A minibinder for the receiver domain of a Chloroflexota histidine kinase

An arginine projects from a helix of the target, offering a charged tip for pairing and a long hydrocarbon stem for packing. Around it lie a second arginine, a methionine and a nonpolar patch bordered by a loop. The target comes from a response regulator receiver sensor signal transduction histidine kinase of Chloroflexota, and the binder is a 63-residue miniprotein. All structures here are computed, and the effect of each change is inferred from prediction rather than measured.

Target sequence: MRILYVEDNPANISLLQRVARMGGHEVLYYNEGEKALENFASDNPDLILMDLQLAGKMGGLDVVRKLRSDGVSKPIVAVTAYAMMGDKERCLEAGCDAYLSKPLPVAELVEMVSMYQEKVNAAAAAATASAPTPEKPAVTTAPEKNNRCARCRSEAGSCS

Starting binder: MLSKAEKREARLNFVYQMREAYEEAQEELQQNPGDSDKQKEILERYLKRFDKIEAEFEKKMSQ

A model of the two together, with the target as the first chain:
Amino acid sequence: MRILYVEDNPANISLLQRVARMGGHEVLYYNEGEKALENFASDNPDLILMDLQLAGKMGGLDVVRKLRSDGVSKPIVAVTAYAMMGDKERCLEAGCDAYLSKPLPVAELVEMVSMYQEKVNAAAAAATASAPTPEKPAVTTAPEKNNRCARCRSEAGSCS
Amino acid sequence: MLSKAEKREARLNFVYQMREAYEEAQEELQQNPGDSDKQKEILERYLKRFDKIEAEFEKKMSQ
Repeated sequence: MRILYVEDNPANISLLQRVARMGGHEVLYYNEGEKALENFASDNPDLILMDLQLAGKMGGLDVVRKLRSDGVSKPIVAVTAYAMMGDKERCLEAGCDAYLSKPLPVAELVEMVSMYQEKVNAAAAAATASAPTPEKPAVTTAPEKNNRCARCRSEAGSCS
Repeated sequence: MLSKAEKREARLNFVYQMREAYEEAQEELQQNPGDSDKQKEILERYLKRFDKIEAEFEKKMSQ
């Protein structure tokens, strides 16, 4: 699975990279929301982790709103230090699917990444089955390339 | 050859060690705000510790 992490704290970036490697996942990261948006279509991630307190002009929720307005349906997990200060409601309003409190809860992070990998696997299986009955065919809203990245396959020994 | 139970134990130990190292790093960085040289030193030390934890995990999984 390809994970996009928008974060400027090097310790947090490094933690996710190593957790992801343990699970056979790839991580792309950006320190600024604008850069994440510029590269989003090319990167085509399966899961987005978005720090809400980004340095620069765009806050994390501004990035989430932009992605949703562009028609992105990929799962977005907010990362926040202020979950009890109304950030949960703001995350849902902006279009986040879940949130994590800082400092990152390592065990919960591992479980969450595993859960989203299972969802990606299930969506890929439904798309390849060509069944006319699935309630949400993934073909029109999720590009297939992220599960068949040749670089990820050859270097990581598979994304699983 | 590792059993399924031994692989699971190796993964749980990796998670435990990473959490411990990460939390210590966060605490030490928090105690040195605005000192960029000190924060760089702290970060470099904990990145090496993360490397060791990961290398030990990979070694165990390859047995």

The central arginine is the target's Arg18. From the binder's first helix, Phe14 and Met18 pack against it, while Tyr22 reaches toward the target's loop at Pro103 and Leu104. From the second helix, Phe50 rests on the arginine, and Asp51 and Glu54 form salt bridges with it. Each trial changes the binder and is compared with the current lead, initially this starting design.

Now, when it comes to Tyr46 to Trp, predicted binding gets worse. Neither side chain at this second-helix position touches the target steadily, so the contacts do not explain the loss.

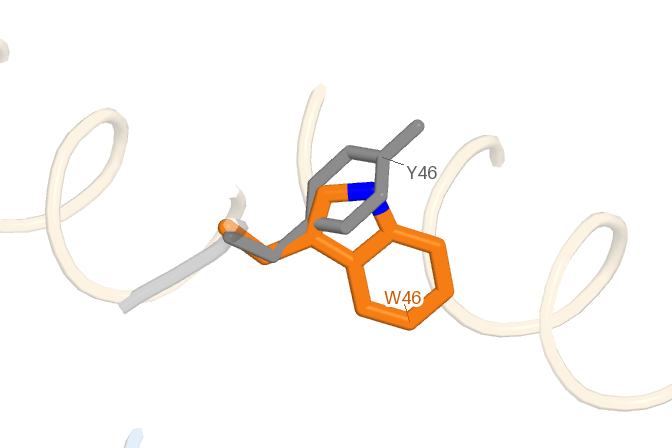
Tyr46 to Trp, with no target residue close enough to draw; close-ups show the old side chain in gray, the new in orange and target residues in blue. Dashes in these pictures mark polar contacts in a single prediction; the description keeps to bonds found in a majority of the models.

Arg19 to Ala together with Tyr46 to Trp probably leaves the binder holding the target less tightly, as modelled. Alanine keeps the first helix's contact with the target's Val106, and Trp46 again finds no steady partner. Since the tryptophan is unfavorable alone, the loss cannot be assigned to the alanine.

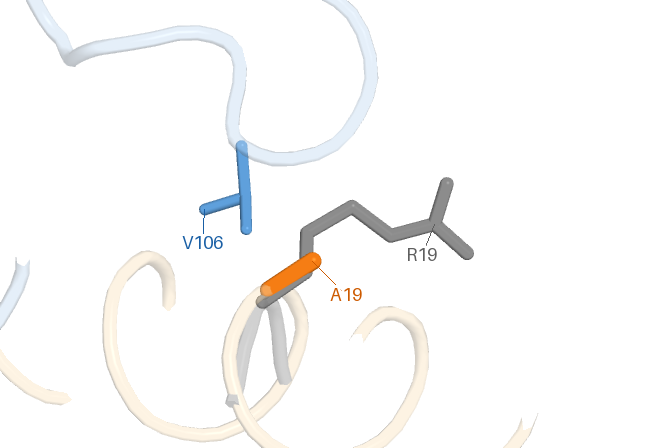
Arg19 to Ala, with the target's Val106.

If Gln30 to Arg is introduced, the predicted verdict is about the same binding. This first-helix position has no lasting target contact before or after, so the added charge has no evident partner. The starting design remains the current lead.

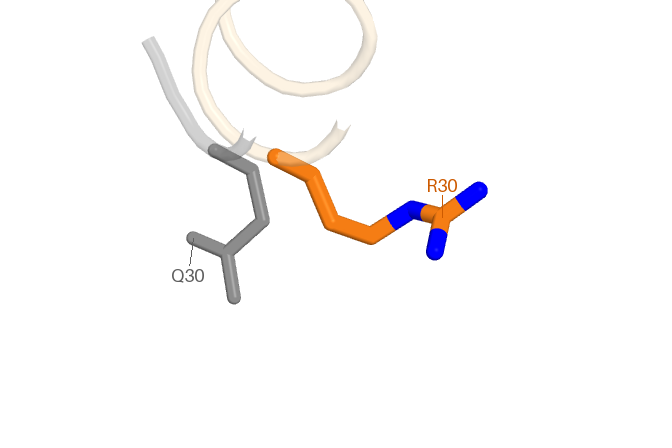
Gln30 to Arg, with no target residue close enough to draw.

Once Val15 to Thr and Gln26 to Val are made in the first helix, binding is expected to increase. Val15 lies against the target's Met22 and Ala107, whereas threonine, similar in shape but bearing a hydroxyl, lies against Ala107 and Val110. Gln26 only grazes the target's Asn9, Ala11 and Asn12, whereas valine settles on Pro103. A compact nonpolar group plausibly suits the proline ring, but neither change is tested alone. Both enter the current lead.

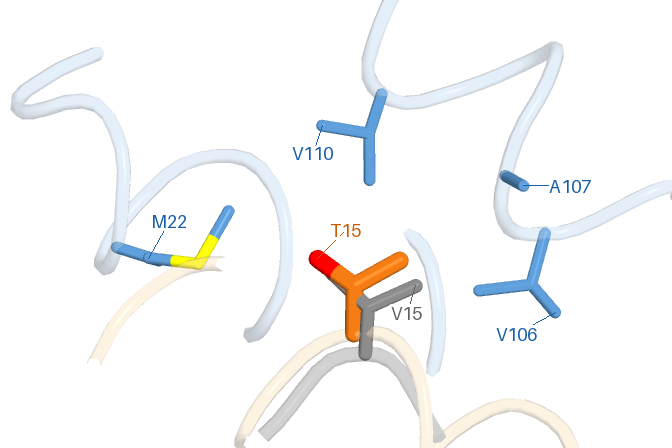
Val15 to Thr, with the target's Met22, Val106, Ala107 and Val110.

Incorporating Phe14 to Leu and Asp51 to Asn is predicted to reduce affinity sharply. In the current lead, Phe14 covers the target's Arg18, Val19 and Met22, and Asp51 pairs with Arg18. The variant gives up both a broad ring and a negative charge, and has no reliable bound arrangement. Either loss could be responsible.

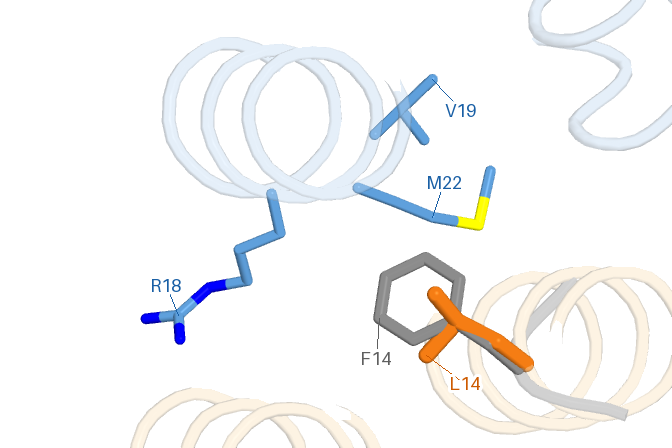
Phe14 to Leu, laid onto the earlier design's pose, with the target's Arg18, Val19 and Met22.

When it comes to Phe14 to Tyr with Tyr22 to Gln, predicted binding gets much worse, and the binder's position becomes uncertain. Tyr22 hydrogen-bonds to the target's Asn12 and the backbone of Leu104 while its ring lies among Leu15, Pro103, Leu104 and Val106. Glutamine can hydrogen-bond but lacks that ring, and tyrosine at position 14 brings a hydroxyl to a largely nonpolar contact. Their effects cannot be separated.

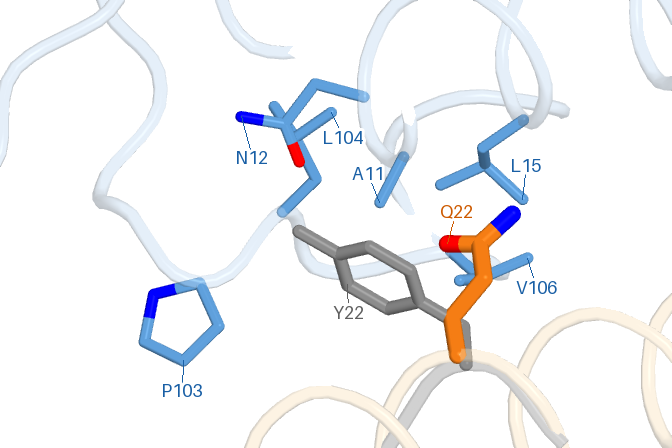
Tyr22 to Gln, laid onto the earlier design's pose, with target residues including Asn12, Leu15, Pro103 and Leu104.

In the model, Thr15 to Ala with Tyr22 to Leu probably leaves the binder holding far less tightly. No dependable pose emerges. Alanine offers less surface to the target's Ala107 and Val110, and leucine cannot make the tyrosine's hydrogen bonds. With the preceding trial, this suggests that position 22 needs ring and hydroxyl together, although a second change clouds each result.

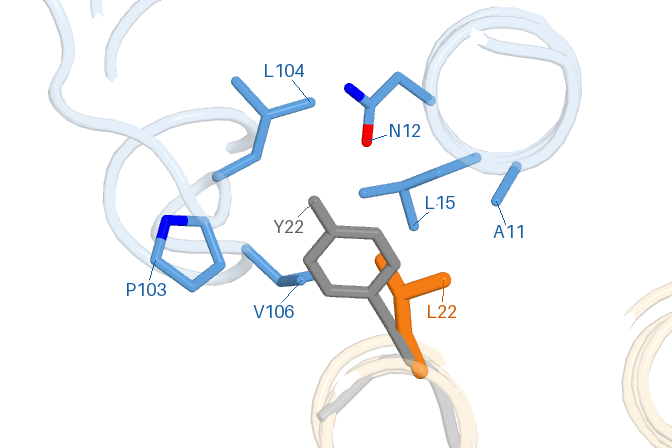
Tyr22 to Leu, laid onto the earlier design's pose, with target residues including Asn12, Leu15, Pro103 and Leu104.

If Asp51 to Ile and Glu54 to Gln are introduced, the predicted verdict is severe impairment. Asp51 pairs with the target's Arg18, and Glu54 with Arg18 and Arg21. Neutral replacements cannot form these salt bridges, which may be why the variant finds no definite seat.

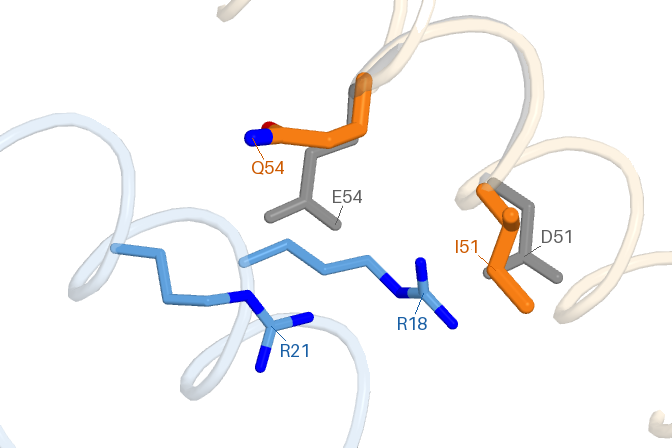
Asp51 to Ile and Glu54 to Gln, laid onto the earlier design's pose, with the target's Arg18 and Arg21.

Once Met18 to Phe is considered, binding is expected to fall far below the current lead's, with no trustworthy pose. The binder's methionine fits against the target's Leu15 and Arg18. Phenylalanine is also nonpolar, but wider and stiffer, so this spot appears to select for shape as well as hydrophobicity.

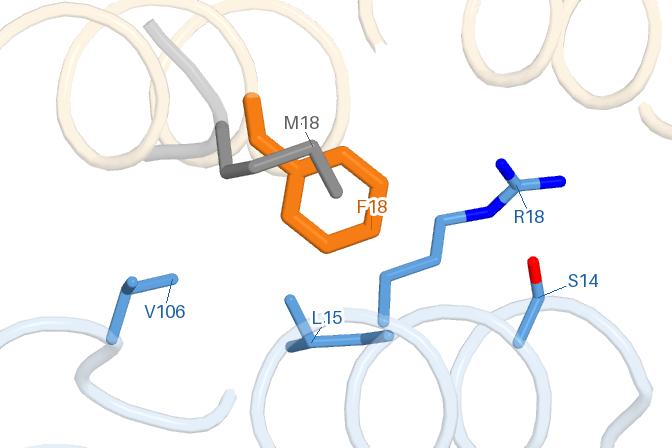
Met18 to Phe, with the target's Ser14, Leu15, Arg18 and Val106.

Incorporating Glu54 to Ala is predicted to cut affinity steeply, leaving the complex poorly defined. Alanine has neither the length to pack along the target's Arg18 nor the charge to pair with it and Arg21. Made alone, this change shows that the model depends on the glutamate even with Asp51 present.

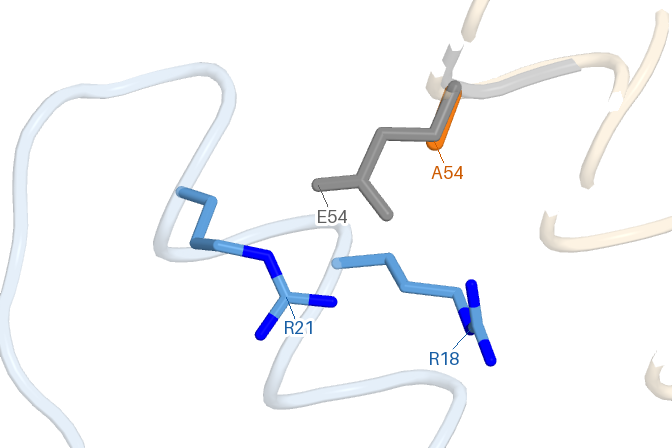
Glu54 to Ala, laid onto the earlier design's pose, with the target's Arg18 and Arg21.

Now, when it comes to Asp51 to Glu, predicted binding gets far worse. The charge is retained and the side chain grows by just one methylene, yet the binder cannot be placed with confidence. The salt bridge to the target's Arg18 seems to require aspartate's short reach as well as its charge.

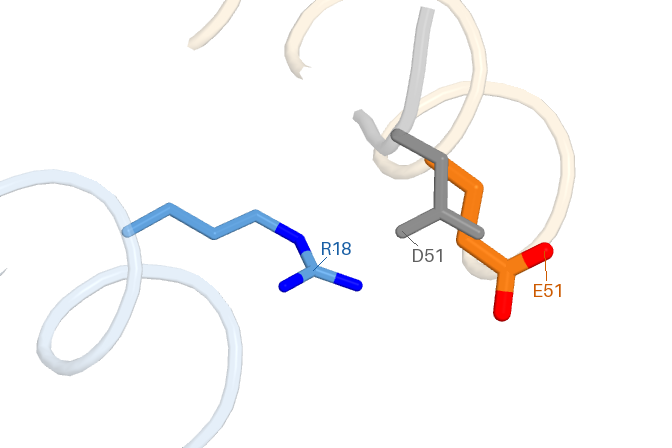
Asp51 to Glu, with the target's Arg18.

Phe14 to Met probably leaves the modelled binder gripping much less tightly, without a settled pose. Methionine is nonpolar but cannot present a flat face to the target's Arg18, Val19 and Met22. A preference for the plain phenyl ring would also fit the earlier variants carrying leucine or tyrosine here.

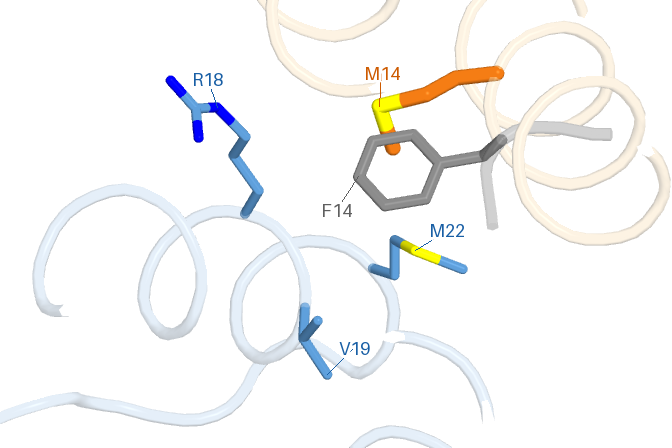
Phe14 to Met, with the target's Arg18, Val19 and Met22.

If Met18 to Gln and Glu54 to Arg are introduced, the predicted verdict is heavy impairment, and no credible pose remains. Glutamine brings a polar amide to the contact with the target's Leu15, while arginine puts positive charge where glutamate pairs with Arg18 and Arg21. Both are plausible liabilities, and their shares are unknown.

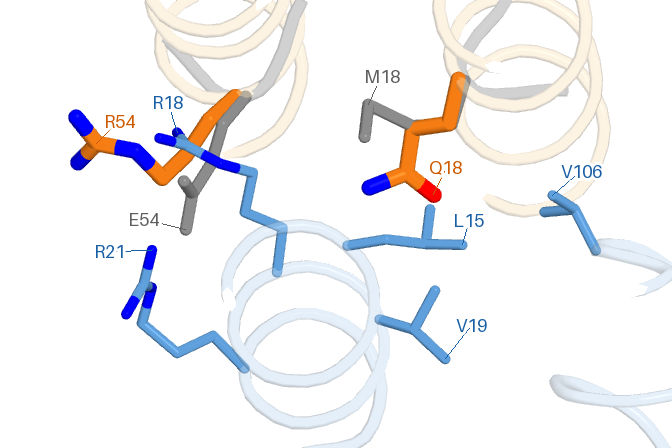
Met18 to Gln and Glu54 to Arg, laid onto the earlier design's pose, with target residues including Leu15, Arg18 and Arg21.

Once Phe50 to Gly is considered, binding is expected to rise above the current lead's. The ring's packing on the target's Arg18 gives way to hydrogen bonds between that arginine and the binder's backbone at Gly50 and Leu47. Glu54 stops packing on Arg18 but keeps its salt bridge. The binder's Tyr46 now touches the target's Ala11 and hydrogen-bonds to its backbone. Glycine usually costs helix stability, but removing the ring here apparently gives the arginine access to the main chain. This variant becomes the current lead.

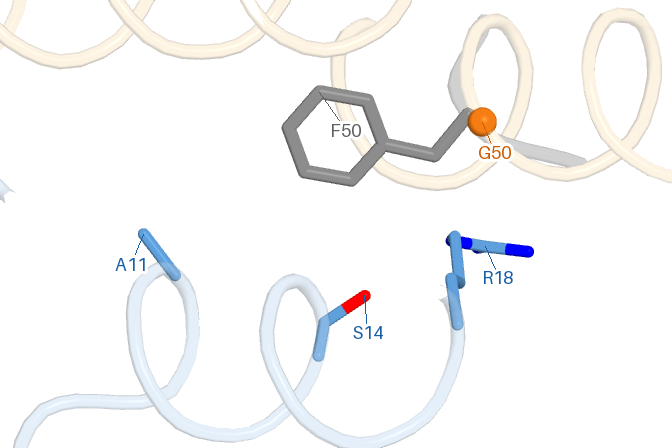
Phe50 to Gly, with the target's Ala11, Ser14 and Arg18.

Incorporating Lys40 to Gln and Glu56 to Asn is predicted to leave affinity roughly unaltered. Neither second-helix position engages the target steadily in either form. Elsewhere, the binder's Thr15 loses a contact with the target's Val106, at no clear cost. The changes are not carried forward.

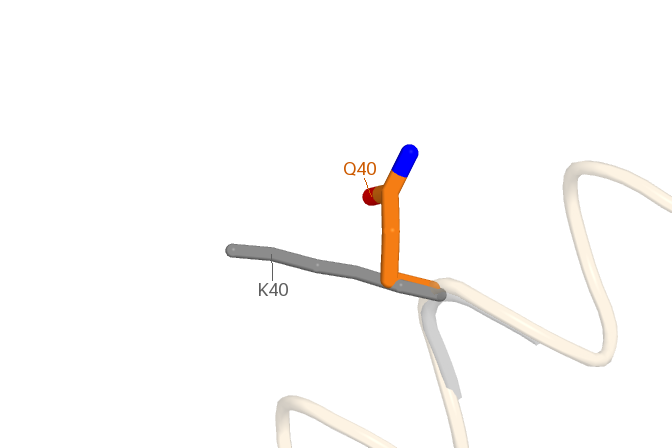
Lys40 to Gln, with no target residue close enough to draw.

When it comes to Tyr46 to Ile with Phe57 to Ile, predicted binding gets much worse, and the pose becomes unreliable. Isoleucine cannot reproduce Tyr46's hydrogen bond to the backbone of the target's Ala11, and it offers Met22 a smaller surface than Phe57 does. Either could account for the decline.

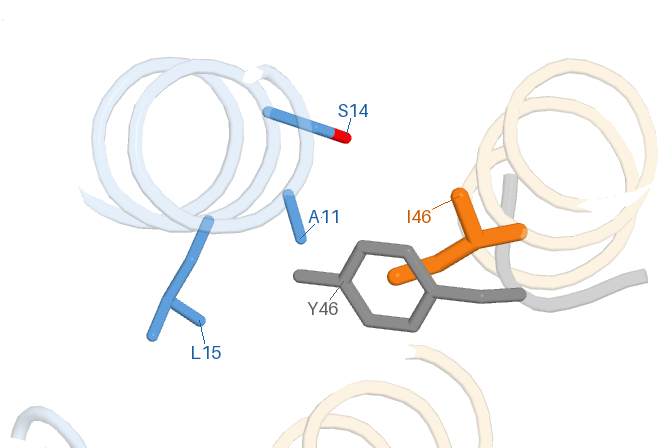
Tyr46 to Ile, with the target's Ala11, Ser14 and Leu15.

The best design overall carries Val15 to Thr, Gln26 to Val and Phe50 to Gly. It is predicted to bind far better than the starting design, with a confidently modelled interface.

Final binder: MLSKAEKREARLNFTYQMREAYEEAVEELQQNPGDSDKQKEILERYLKRGDKIEAEFEKKMSQ

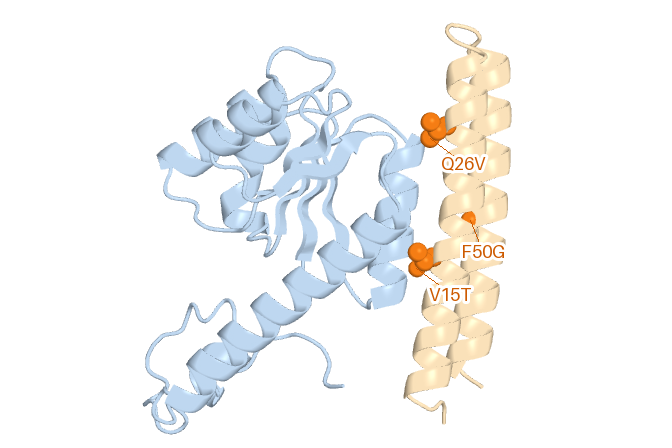
The whole final complex, with the target in pale blue, the binder in pale orange and side chains that differ from the start as orange spheres.

The predictions favor a binder built around the target's Arg18. On the second helix, they favor a short acid at position 51, a glutamate at 54 that also reaches the target's Arg21, and glycine at 50, leaving the backbone open to hydrogen bonding. On the first helix, they favor a phenyl ring at 14 and a flexible nonpolar methionine at 18.

With less certainty, since much of the evidence comes from paired changes, they favor Tyr22 spanning the target's Asn12 and loop, Tyr46 at its Ala11, and Phe57 on its Met22. Small branched side chains at binder positions 15 and 26 appear to suit the target's Ala107, Val110 and Pro103. Altering charges away from the interface brings no predicted gain. The predictions argue against removing either acid, lengthening Asp51, adding bulk at binder positions 18 or 46, or assuming that one nonpolar side chain can stand in for another.